# An antibody Fv against a bacterial ABM domain protein

The starting design was an antibody Fv that rested its heavy and light chain loops against helices and loops of a bacterial ABM domain-containing protein.

Target sequence: MTVTRINQFKAAAGKEKDLLSFLHSLVPYISSSEGCLSCEVLQSKDNLDDFVVLEKWLSEESHQKSVENYPKENMQAAMALFAAPPKGGFFQS

Starting design: VH: EVQLVQSGAEVKKPGSSVKVSCKASGYDFGMSFISWVRQAPGQGLEWMGEILIFYDVTYYAQKFQGRVTITADESTSTAYMELSSLRSEDTAVYYCARLYVSARGEVLYWGQGTLVTVSS VL: NFMLTQPHSVSESPGKTVTISCTRSSGKMSSKNVQWYQQRPGSAPTTVIYRNKKNSSGVPDRFSGSIDSSSNSASLTISGLKTEDEADYYCQSLDNSKNVSVFGGGTKLTVL

Folding the sequences together gives this model.
Amino acid sequence: MTVTRINQFKAAAGKEKDLLSFLHSLVPYISSSEGCLSCEVLQSKDNLDDFVVLEKWLSEESHQKSVENYPKENMQAAMALFAAPPKGGFFQS
Amino acid sequence: EVQLVQSGAEVKKPGSSVKVSCKASGYDFGMSFISWVRQAPGQGLEWMGEILIFYDVTYYAQKFQGRVTITADESTSTAYMELSSLRSEDTAVYYCARLYVSARGEVLYWGQGTLVTVSS
Amino acid sequence: NFMLTQPHSVSESPGKTVTISCTRSSGKMSSKNVQWYQQRPGSAPTTVIYRNKKNSSGVPDRFSGSIDSSSNSASLTISGLKTEDEADYYCQSLDNSKNVSVFGGGTKLTVL
């Protein structure tokens, strides 16, 4: 059963452009992951420090494997771009 | 001040489980990670796994895959390590620690350790 | 996976300099993610060096870290040795391919 993953990000003060750049850099990685159907980065029009990454996956397991395979050191380096922990969940229609 | 305070020593029988807690204070727990490291008597440090709390991803050493579960509770700022199917060679001091500096420049710190003794 | 190899023990006199090596068995030693820990008997470890060469808060400048890419190793150097430096020292690095951490076997430093 296919699932939609919705991830919410908030940029640290002054890091909006850097966070947008980082999230776009994830698109090739996420899109090439096994079981990924689509990946889209969205920025809020009202609050430019708010972002959403919208992903579609063949399964929750496919998403989990992609996250586990992403280089941990790269994600740890990106922590300075966030004002708060990213929030995410799975959705189905 | 950063602190990692662990639960007290435990004596366990072979085949049982142990769950060690690690309560963090003095920093943003949700924007962090916690590693678990053990040390058998007279031996070196052995990495068991870690949880990246800020996006809820857990990593385990191959040796412990299937026996260890690492979790976190953001509401209590507490991380947990549970080791199942205990054997005598699991007798060790178990540490929670922040082993890396994140890009946020957070302080590196170790818990005081929790002795788990497995004996019949 | 790779291993981090350290000498089992090293010794040196007070006031002298000691270097503790940490050699990676396969793959390149990361230029940014080698840590060093000090553990005195009966105590929890403390971090002395992070990101190859940065001193943790309160760690004096006589402790320094370095990387040697030709030997695929990291080194902890302690100059002006003091008797309180007598401890076990561990290196640690990340296995990027599996997102796991690896500790060296540890080095007992004796200050004679």
């Amino acid at each position: 059963m296919t699932v939609t993953r919705i991830n919410q990000f908030k940029a640290a003060a002054g890091k909006e452009k850097d966070l947008l750049s980082f999230l776009h850099s994830l698109v090739p990685y996420i899109s090439s992951s096994e079981g990924c159907l689509s990946c889209e980065v969205l920025q809020s029009k009202d609050n430019l420090d708010d972002f959403v990454v919208l992903e579609k996956w063949l399964s929750e397991e496919s998403h989990q494997k992609s996250v586990e395979n992403y280089p941990k050191e790269n994600m740890q380096a990106a922590m300075a771009l966030f004002a708060a922990p990213p929030k995410g969940g799975f959705f189905q229609s | 001040e950063v602190q990692l305070v662990q639960s007290g020593a435990e004596v366990k029988k072979p085949g049982s489980s142990v769950k060690v807690s690690c309560k963090a204070s003095g920093y943003d727990f949700g924007m962090s990670f916690i590693s678990w490291v053990r040390q058998a008597p007279g031996q070196g440090l052995e990495w068991m796994g870690e949880i990246l709390i800020f996006y809820d991803v857990t990593y385990y050493a191959q040796k412990f895959q299937g026996r260890v579960t690492i979790t976190a509770d953001e509401s209590t700022s507490t991380a947990y390590m549970e080791l199942s199917s205990l054997r005598s060679e699991d007798t060790a001091v178990y540490y929670c620690a922040r082993l890396y500096v994140s890009a946020r420049g957070e302080v590196l710190y170790w818990g005081q350790g929790t002795l788990v003794t497995v004996s019949s | 996976n790779f291993m981090l190899t350290q000498p089992h023990s090293v010794s040196e006199s007070p006031g002298k300099t000691v270097t503790i090596s940490c050699t990676r068995s396969s793959g390149k030693m990361s230029s940014k993610n080698v840590q060093w820990y000090q553990q005195r008997p009966g105590s929890a470890p403390t971090t002395v060096i992070y990101r190859n060469k940065k001193n943790s808060s309160g760690v004096p400048d006589r402790f320094s870290g370095s990387i040697d890419s030709s030997s695929n190793s990291a080194s902890l150097t302690i100059s002006g040795l003091k008797t309180e430096d007598e401890a076990d020292y561990y290196c640690q690095s990340l296995d990027n391919s599996k997102n796991v951490s690896v500790f060296g076997g540890g080095t007992k430093l004796t200050v004679l």

Residues are numbered sequentially along each chain. The heavy chain covered a hydrophobic patch around target Met75, Met79, Phe82 and Pro85. Beside it, target Lys72 formed a salt bridge with heavy Glu50 and lay against light CDR-L3. All structures and binding effects described here were computed, not measured. Each variant was compared with its parent, the best design up to that point.

## The heavy chain in CDR-H2 and CDR-H3

Heavy Tyr59→Leu, in CDR-H2, was predicted to bind more weakly. The tyrosine had lain against target Lys72, and the leucine variant had no reliable binding pose. A flat ring may support the long lysine side chain better than a branched one does.

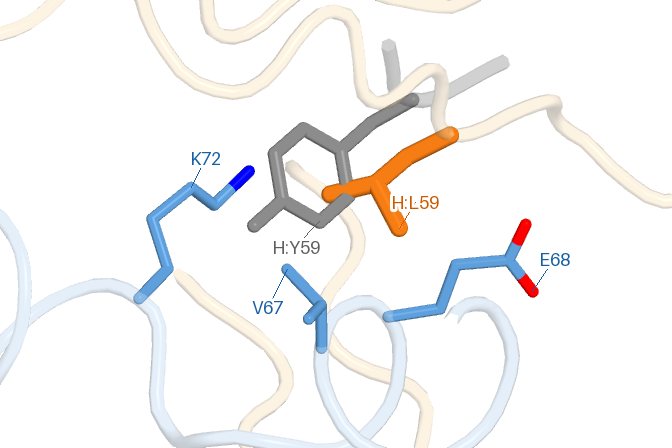
Heavy Tyr59→Leu is shown with the old side chain in gray, the new one in orange, and target Val67, Glu68 and Lys72 in blue. In every panel, a dashed line is a polar contact in that particular model; the text counts only contacts that most of the models share.

Heavy Val101→Ile, in CDR-H3, was computed to be favorable, and this variant became the parent. Neither side chain kept a steady contact with the target, so the contacts did not explain the gain.

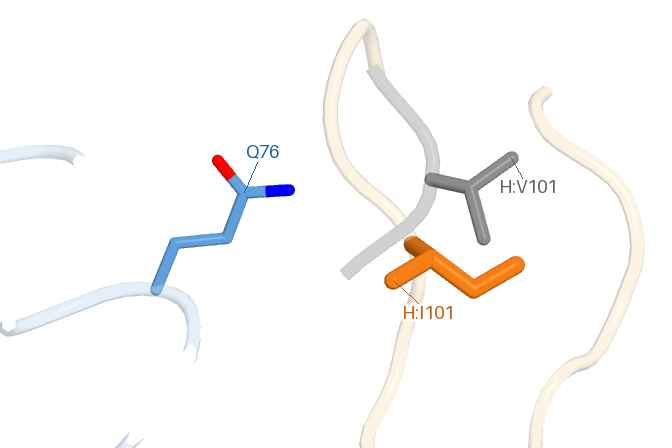
Heavy Val101→Ile is shown with target Gln76.

Heavy Tyr59→Glu was strongly disfavored by the calculation. In this parent the ring touched target Glu68 and Lys72, but with glutamate the complex could not be modelled with confidence. As with leucine, the ring was lost, and a negative charge near target Glu68 probably added repulsion.

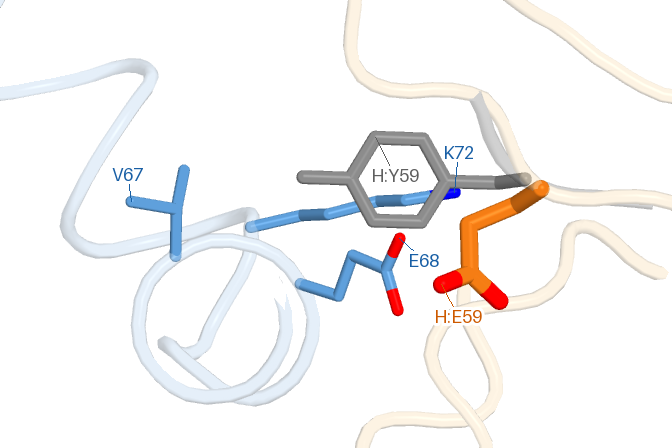
Heavy Tyr59→Glu appears beside target Val67, Glu68 and Lys72.

## The acidic surface at target Glu68 and Glu73

Light Ser30→Gly, in CDR-L1, left predicted binding about the same and was not kept. The serine's hydrogen bond to target Glu73 disappeared, as did one from light Asn33 to target Gln76. Both seemed dispensable, perhaps because water could replace them.

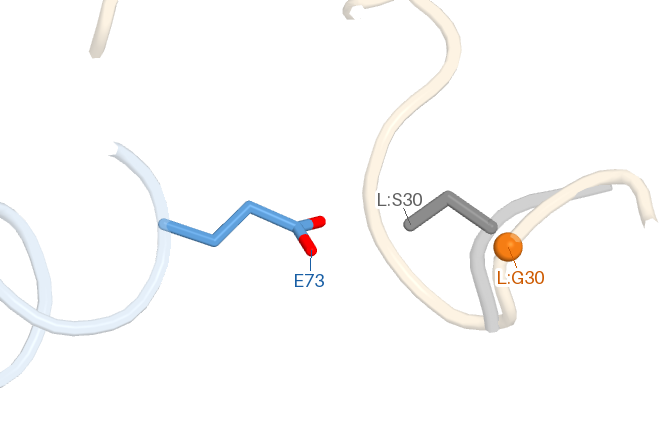
Light Ser30→Gly is shown with target Glu73.

Light Asn96→Leu, in CDR-L3, was predicted to destabilize the complex greatly. The asparagine had also hydrogen-bonded to target Glu73, which a leucine side chain cannot do, and no dependable pose emerged. Different partners of the same target residue evidently need not matter equally.

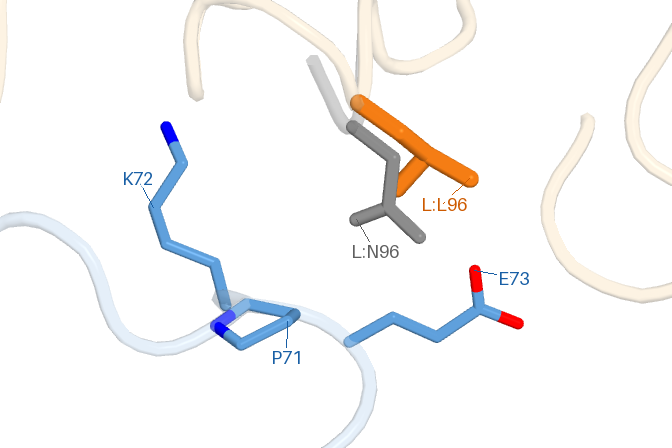
Light Asn96→Leu appears with target Pro71, Lys72 and Glu73.

With heavy Val57→Lys, in CDR-H2, the Fv was predicted to bind far more weakly. Valine had nestled against target Val67 and Glu68, whereas the lysine variant could not be placed reliably. Although lysine might pair with the glutamate, losing a compact hydrophobic fit apparently counted for more.

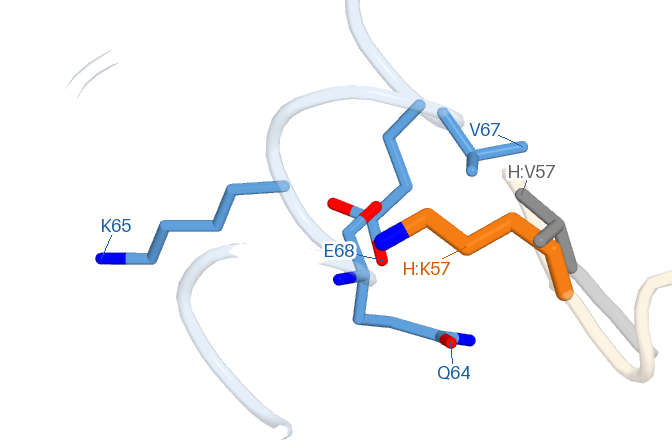
Heavy Val57→Lys is laid onto the parent's pose, with target Gln64, Lys65, Val67 and Glu68.

Light Asn33→Leu, in CDR-L1, was computed to be roughly neutral, and the parent stood. A hydrogen bond to target Gln76 gave way to packing against target Glu73, suggesting that this position tolerated either kind of contact.

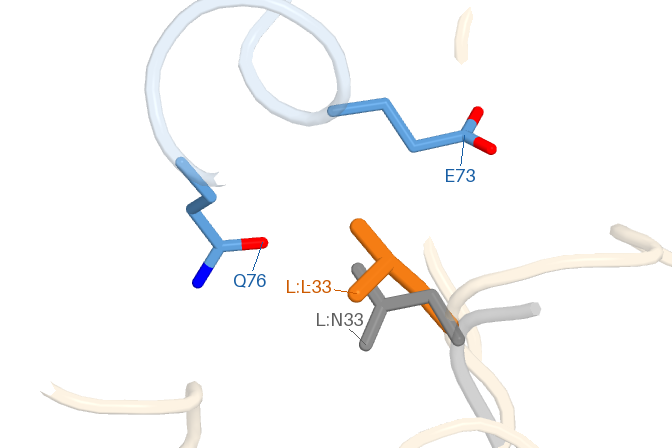
Light Asn33→Leu is shown with target Glu73 and Gln76.

## The hydrophobic patch and target Lys72

The calculation strongly disfavored heavy Phe54→Ile, in CDR-H2. The phenyl ring had spanned target Met79, Pro85 and Pro86, and the variant's pose was uncertain. Since isoleucine is also hydrophobic, the ring's reach and flat face, well suited to proline, were probably what mattered.

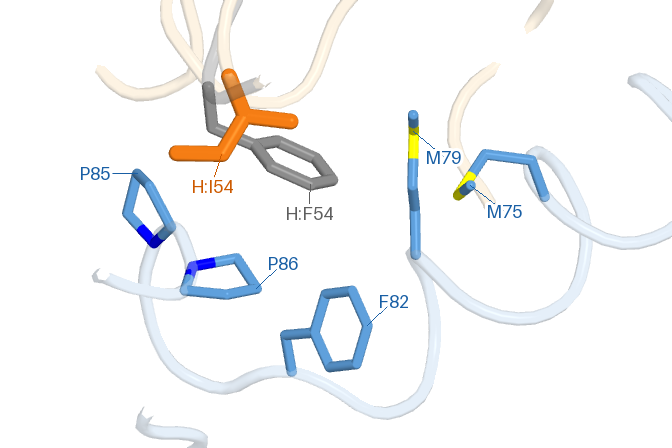
Heavy Phe54→Ile appears among target Met75, Met79, Phe82, Pro85 and Pro86.

Light Leu94→Lys, in CDR-L3, was computed to be highly unfavorable. Leucine had pressed against target Lys72 and Glu73, while lysine gave no trustworthy arrangement of the complex. The swap likely replaced nonpolar support for target Lys72 with a repelling charge.

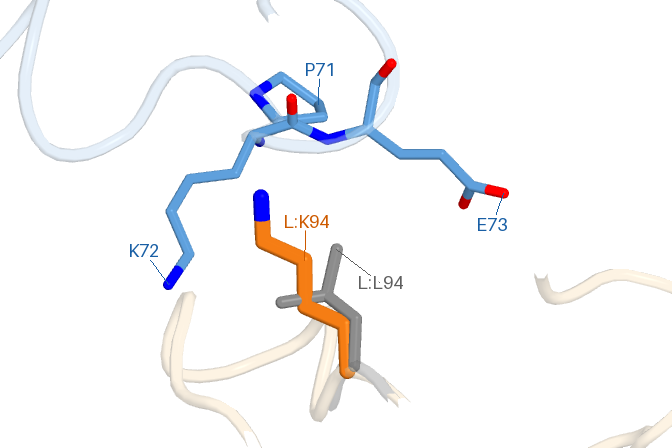
Light Leu94→Lys is laid onto the parent's pose, with target Pro71, Lys72 and Glu73.

Light Asn99→Asp, in the same loop, was predicted to bind much more weakly. The asparagine had hydrogen-bonded to the backbone of target Glu68, Tyr70 and Lys72, and the variant lacked a convincing pose. Aspartate has nearly the same shape, but its charged side chain cannot donate hydrogen bonds to backbone carbonyls, a plausible cause of the loss.

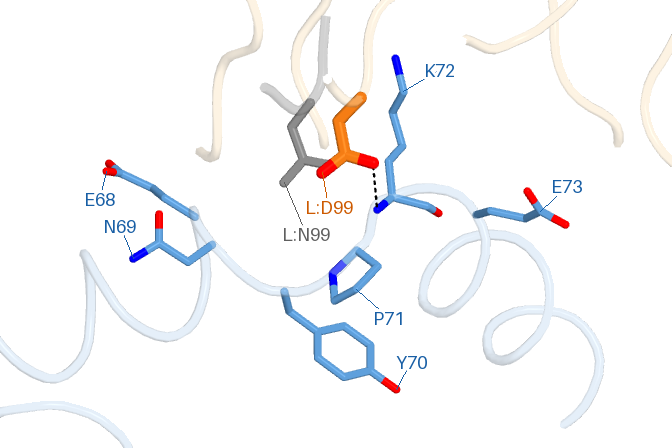
Light Asn99→Asp is shown with the target segment from Glu68 to Glu73.

Heavy Leu52→Gln, in CDR-H2, was predicted to destabilize the complex severely. Leucine had rested on target Met79, and glutamine left the binding mode unresolved. Its amide probably paid a price for leaving water without finding a polar partner.

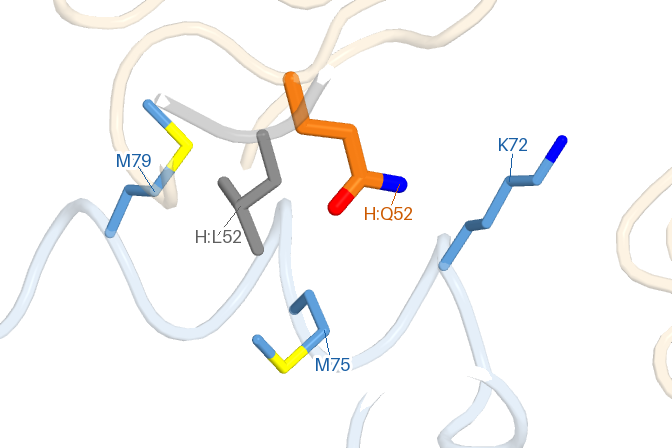
Heavy Leu52→Gln appears with target Lys72, Met75 and Met79.

## Around target Pro85, Gln76 and Lys72

Heavy Asp28→Tyr, in CDR-H1, was predicted to bind more tightly and was carried forward. Aspartate had lain against target Pro85, whereas tyrosine only grazed target Ala83. Elsewhere, heavy Leu52 and Phe54 gained contact with target Met75, and the heavy Ile101 backbone hydrogen-bonded to target Gln76. Heavy Phe54 left target Pro85, and light Asn33 lost its bond to target Gln76. The benefit may have come from this resettling more than from the new ring's own contact.

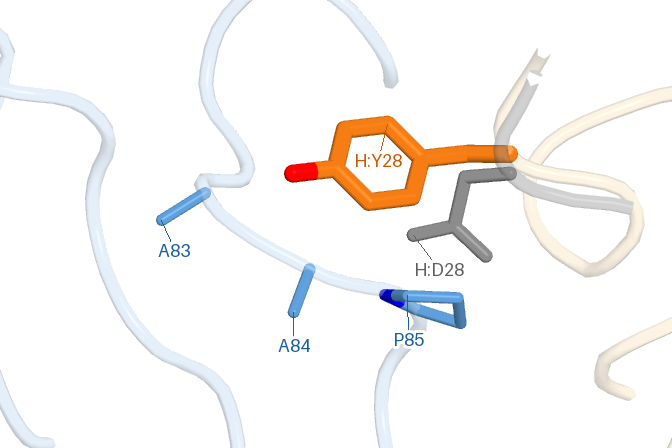
Heavy Asp28→Tyr is shown with target Ala83, Ala84 and Pro85.

Heavy Tyr100→Ile, in CDR-H3, was predicted to stabilize the complex greatly, giving a new parent. Tyrosine had leaned on target Gln76, yet isoleucine made no lasting target contact. Instead, heavy Tyr28 reached target Ala84, and heavy Met31 and Leu52 met target Met79. Contacts from heavy Phe54 to target Met75 and heavy Ala103 to target Met79 were lost, along with the heavy Ile101 backbone bond. Removing the bulky ring may have let the neighboring loops seat better on the hydrophobic patch.

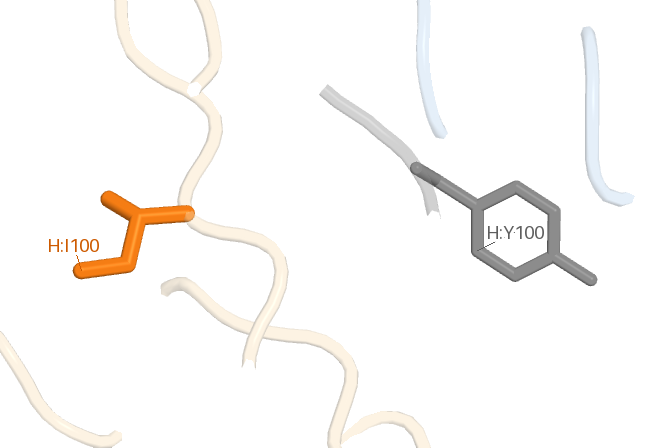
Heavy Tyr100→Ile is shown with the old binder laid onto the new pose and no target residue near enough to draw.

Light Ser101→Tyr, in CDR-L3, was heavily disfavored by the calculation. Both side chains merely brushed target Lys72, but the heavy chain's contacts shifted. Heavy Phe33, Tyr55 and Ile100 picked up target Met75, His63 and Lys72, respectively, while heavy Leu52 and Ile101 lost target Met79, and the latter also lost target Gln76. The added bulk may have disturbed the fit around that methionine.

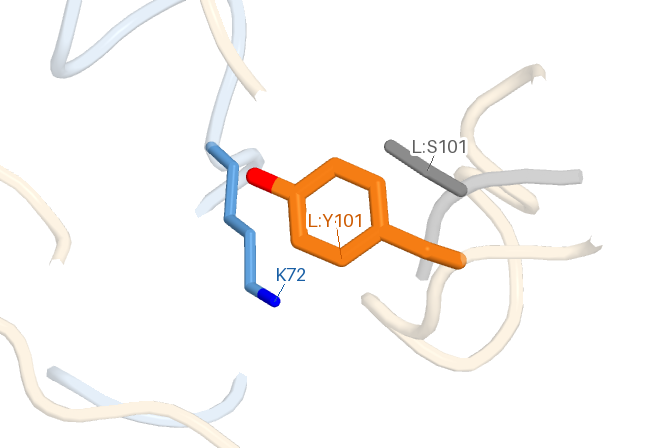
Light Ser101→Tyr appears beside target Lys72.

Heavy Phe33→Tyr, in CDR-H1, made little difference to predicted binding and was not retained. Either ring lay against target Lys72, Gln76 and Met79. Hydrogen bonds appeared from heavy Tyr59 to the target Glu68 backbone and from light Ser30 to target Glu73. Meanwhile, target Lys72 lost packing with heavy Glu50 and Tyr59 and its bond to the light Asn99 backbone, so gains and losses may have cancelled.

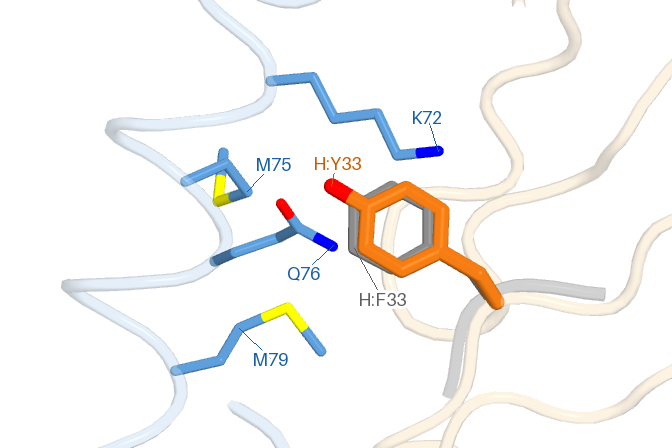
Heavy Phe33→Tyr is shown with target Lys72, Met75, Gln76 and Met79.

## The whole interface

The best design combined heavy Val101→Ile, Asp28→Tyr and Tyr100→Ile. It was predicted to bind far more tightly than the starting Fv, with a confidently modelled interface.

Final design: VH: EVQLVQSGAEVKKPGSSVKVSCKASGYYFGMSFISWVRQAPGQGLEWMGEILIFYDVTYYAQKFQGRVTITADESTSTAYMELSSLRSEDTAVYYCARLIISARGEVLYWGQGTLVTVSS VL: NFMLTQPHSVSESPGKTVTISCTRSSGKMSSKNVQWYQQRPGSAPTTVIYRNKKNSSGVPDRFSGSIDSSSNSASLTISGLKTEDEADYYCQSLDNSKNVSVFGGGTKLTVL

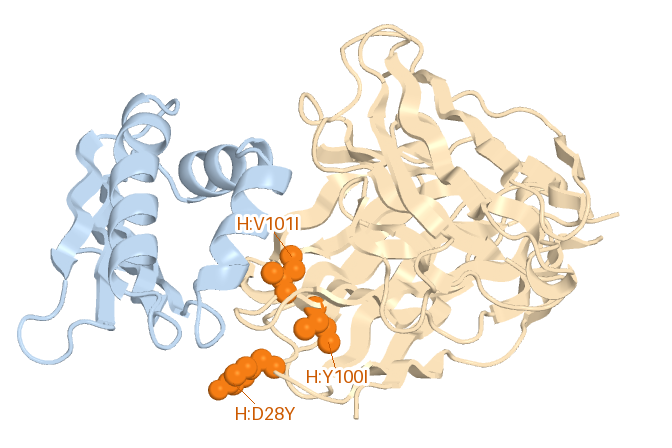
The final complex is shown with the target in pale blue, the binder in pale orange, and the side chains that differ from the start as orange spheres.

The predictions favored a nonpolar cover for the patch around target Met79, with leucine at heavy 52 and an aromatic ring at heavy 54. In the final model, heavy Tyr28 extended that cover to target Ala84 and Pro85, and heavy Ile101 lay against target Gln76, Met79 and Ala80. At heavy 100, isoleucine was preferred to tyrosine despite making no steady contact.

Along target Val67 to Glu73, the predictions favored a ring at heavy 59, aliphatic side chains at heavy 57 and light 94, and hydrogen-bonding amides at light 96 and 99. The heavy Glu50 salt bridge persisted, although no swap tested it. Light 30, light 33 and heavy 33 tolerated the swaps tried. The changes to avoid, by these calculations, were new charges along this stretch, loss of the CDR-L3 amides or of the rings at heavy 54 and 59, a polar group at heavy 52, and bulk at light 101.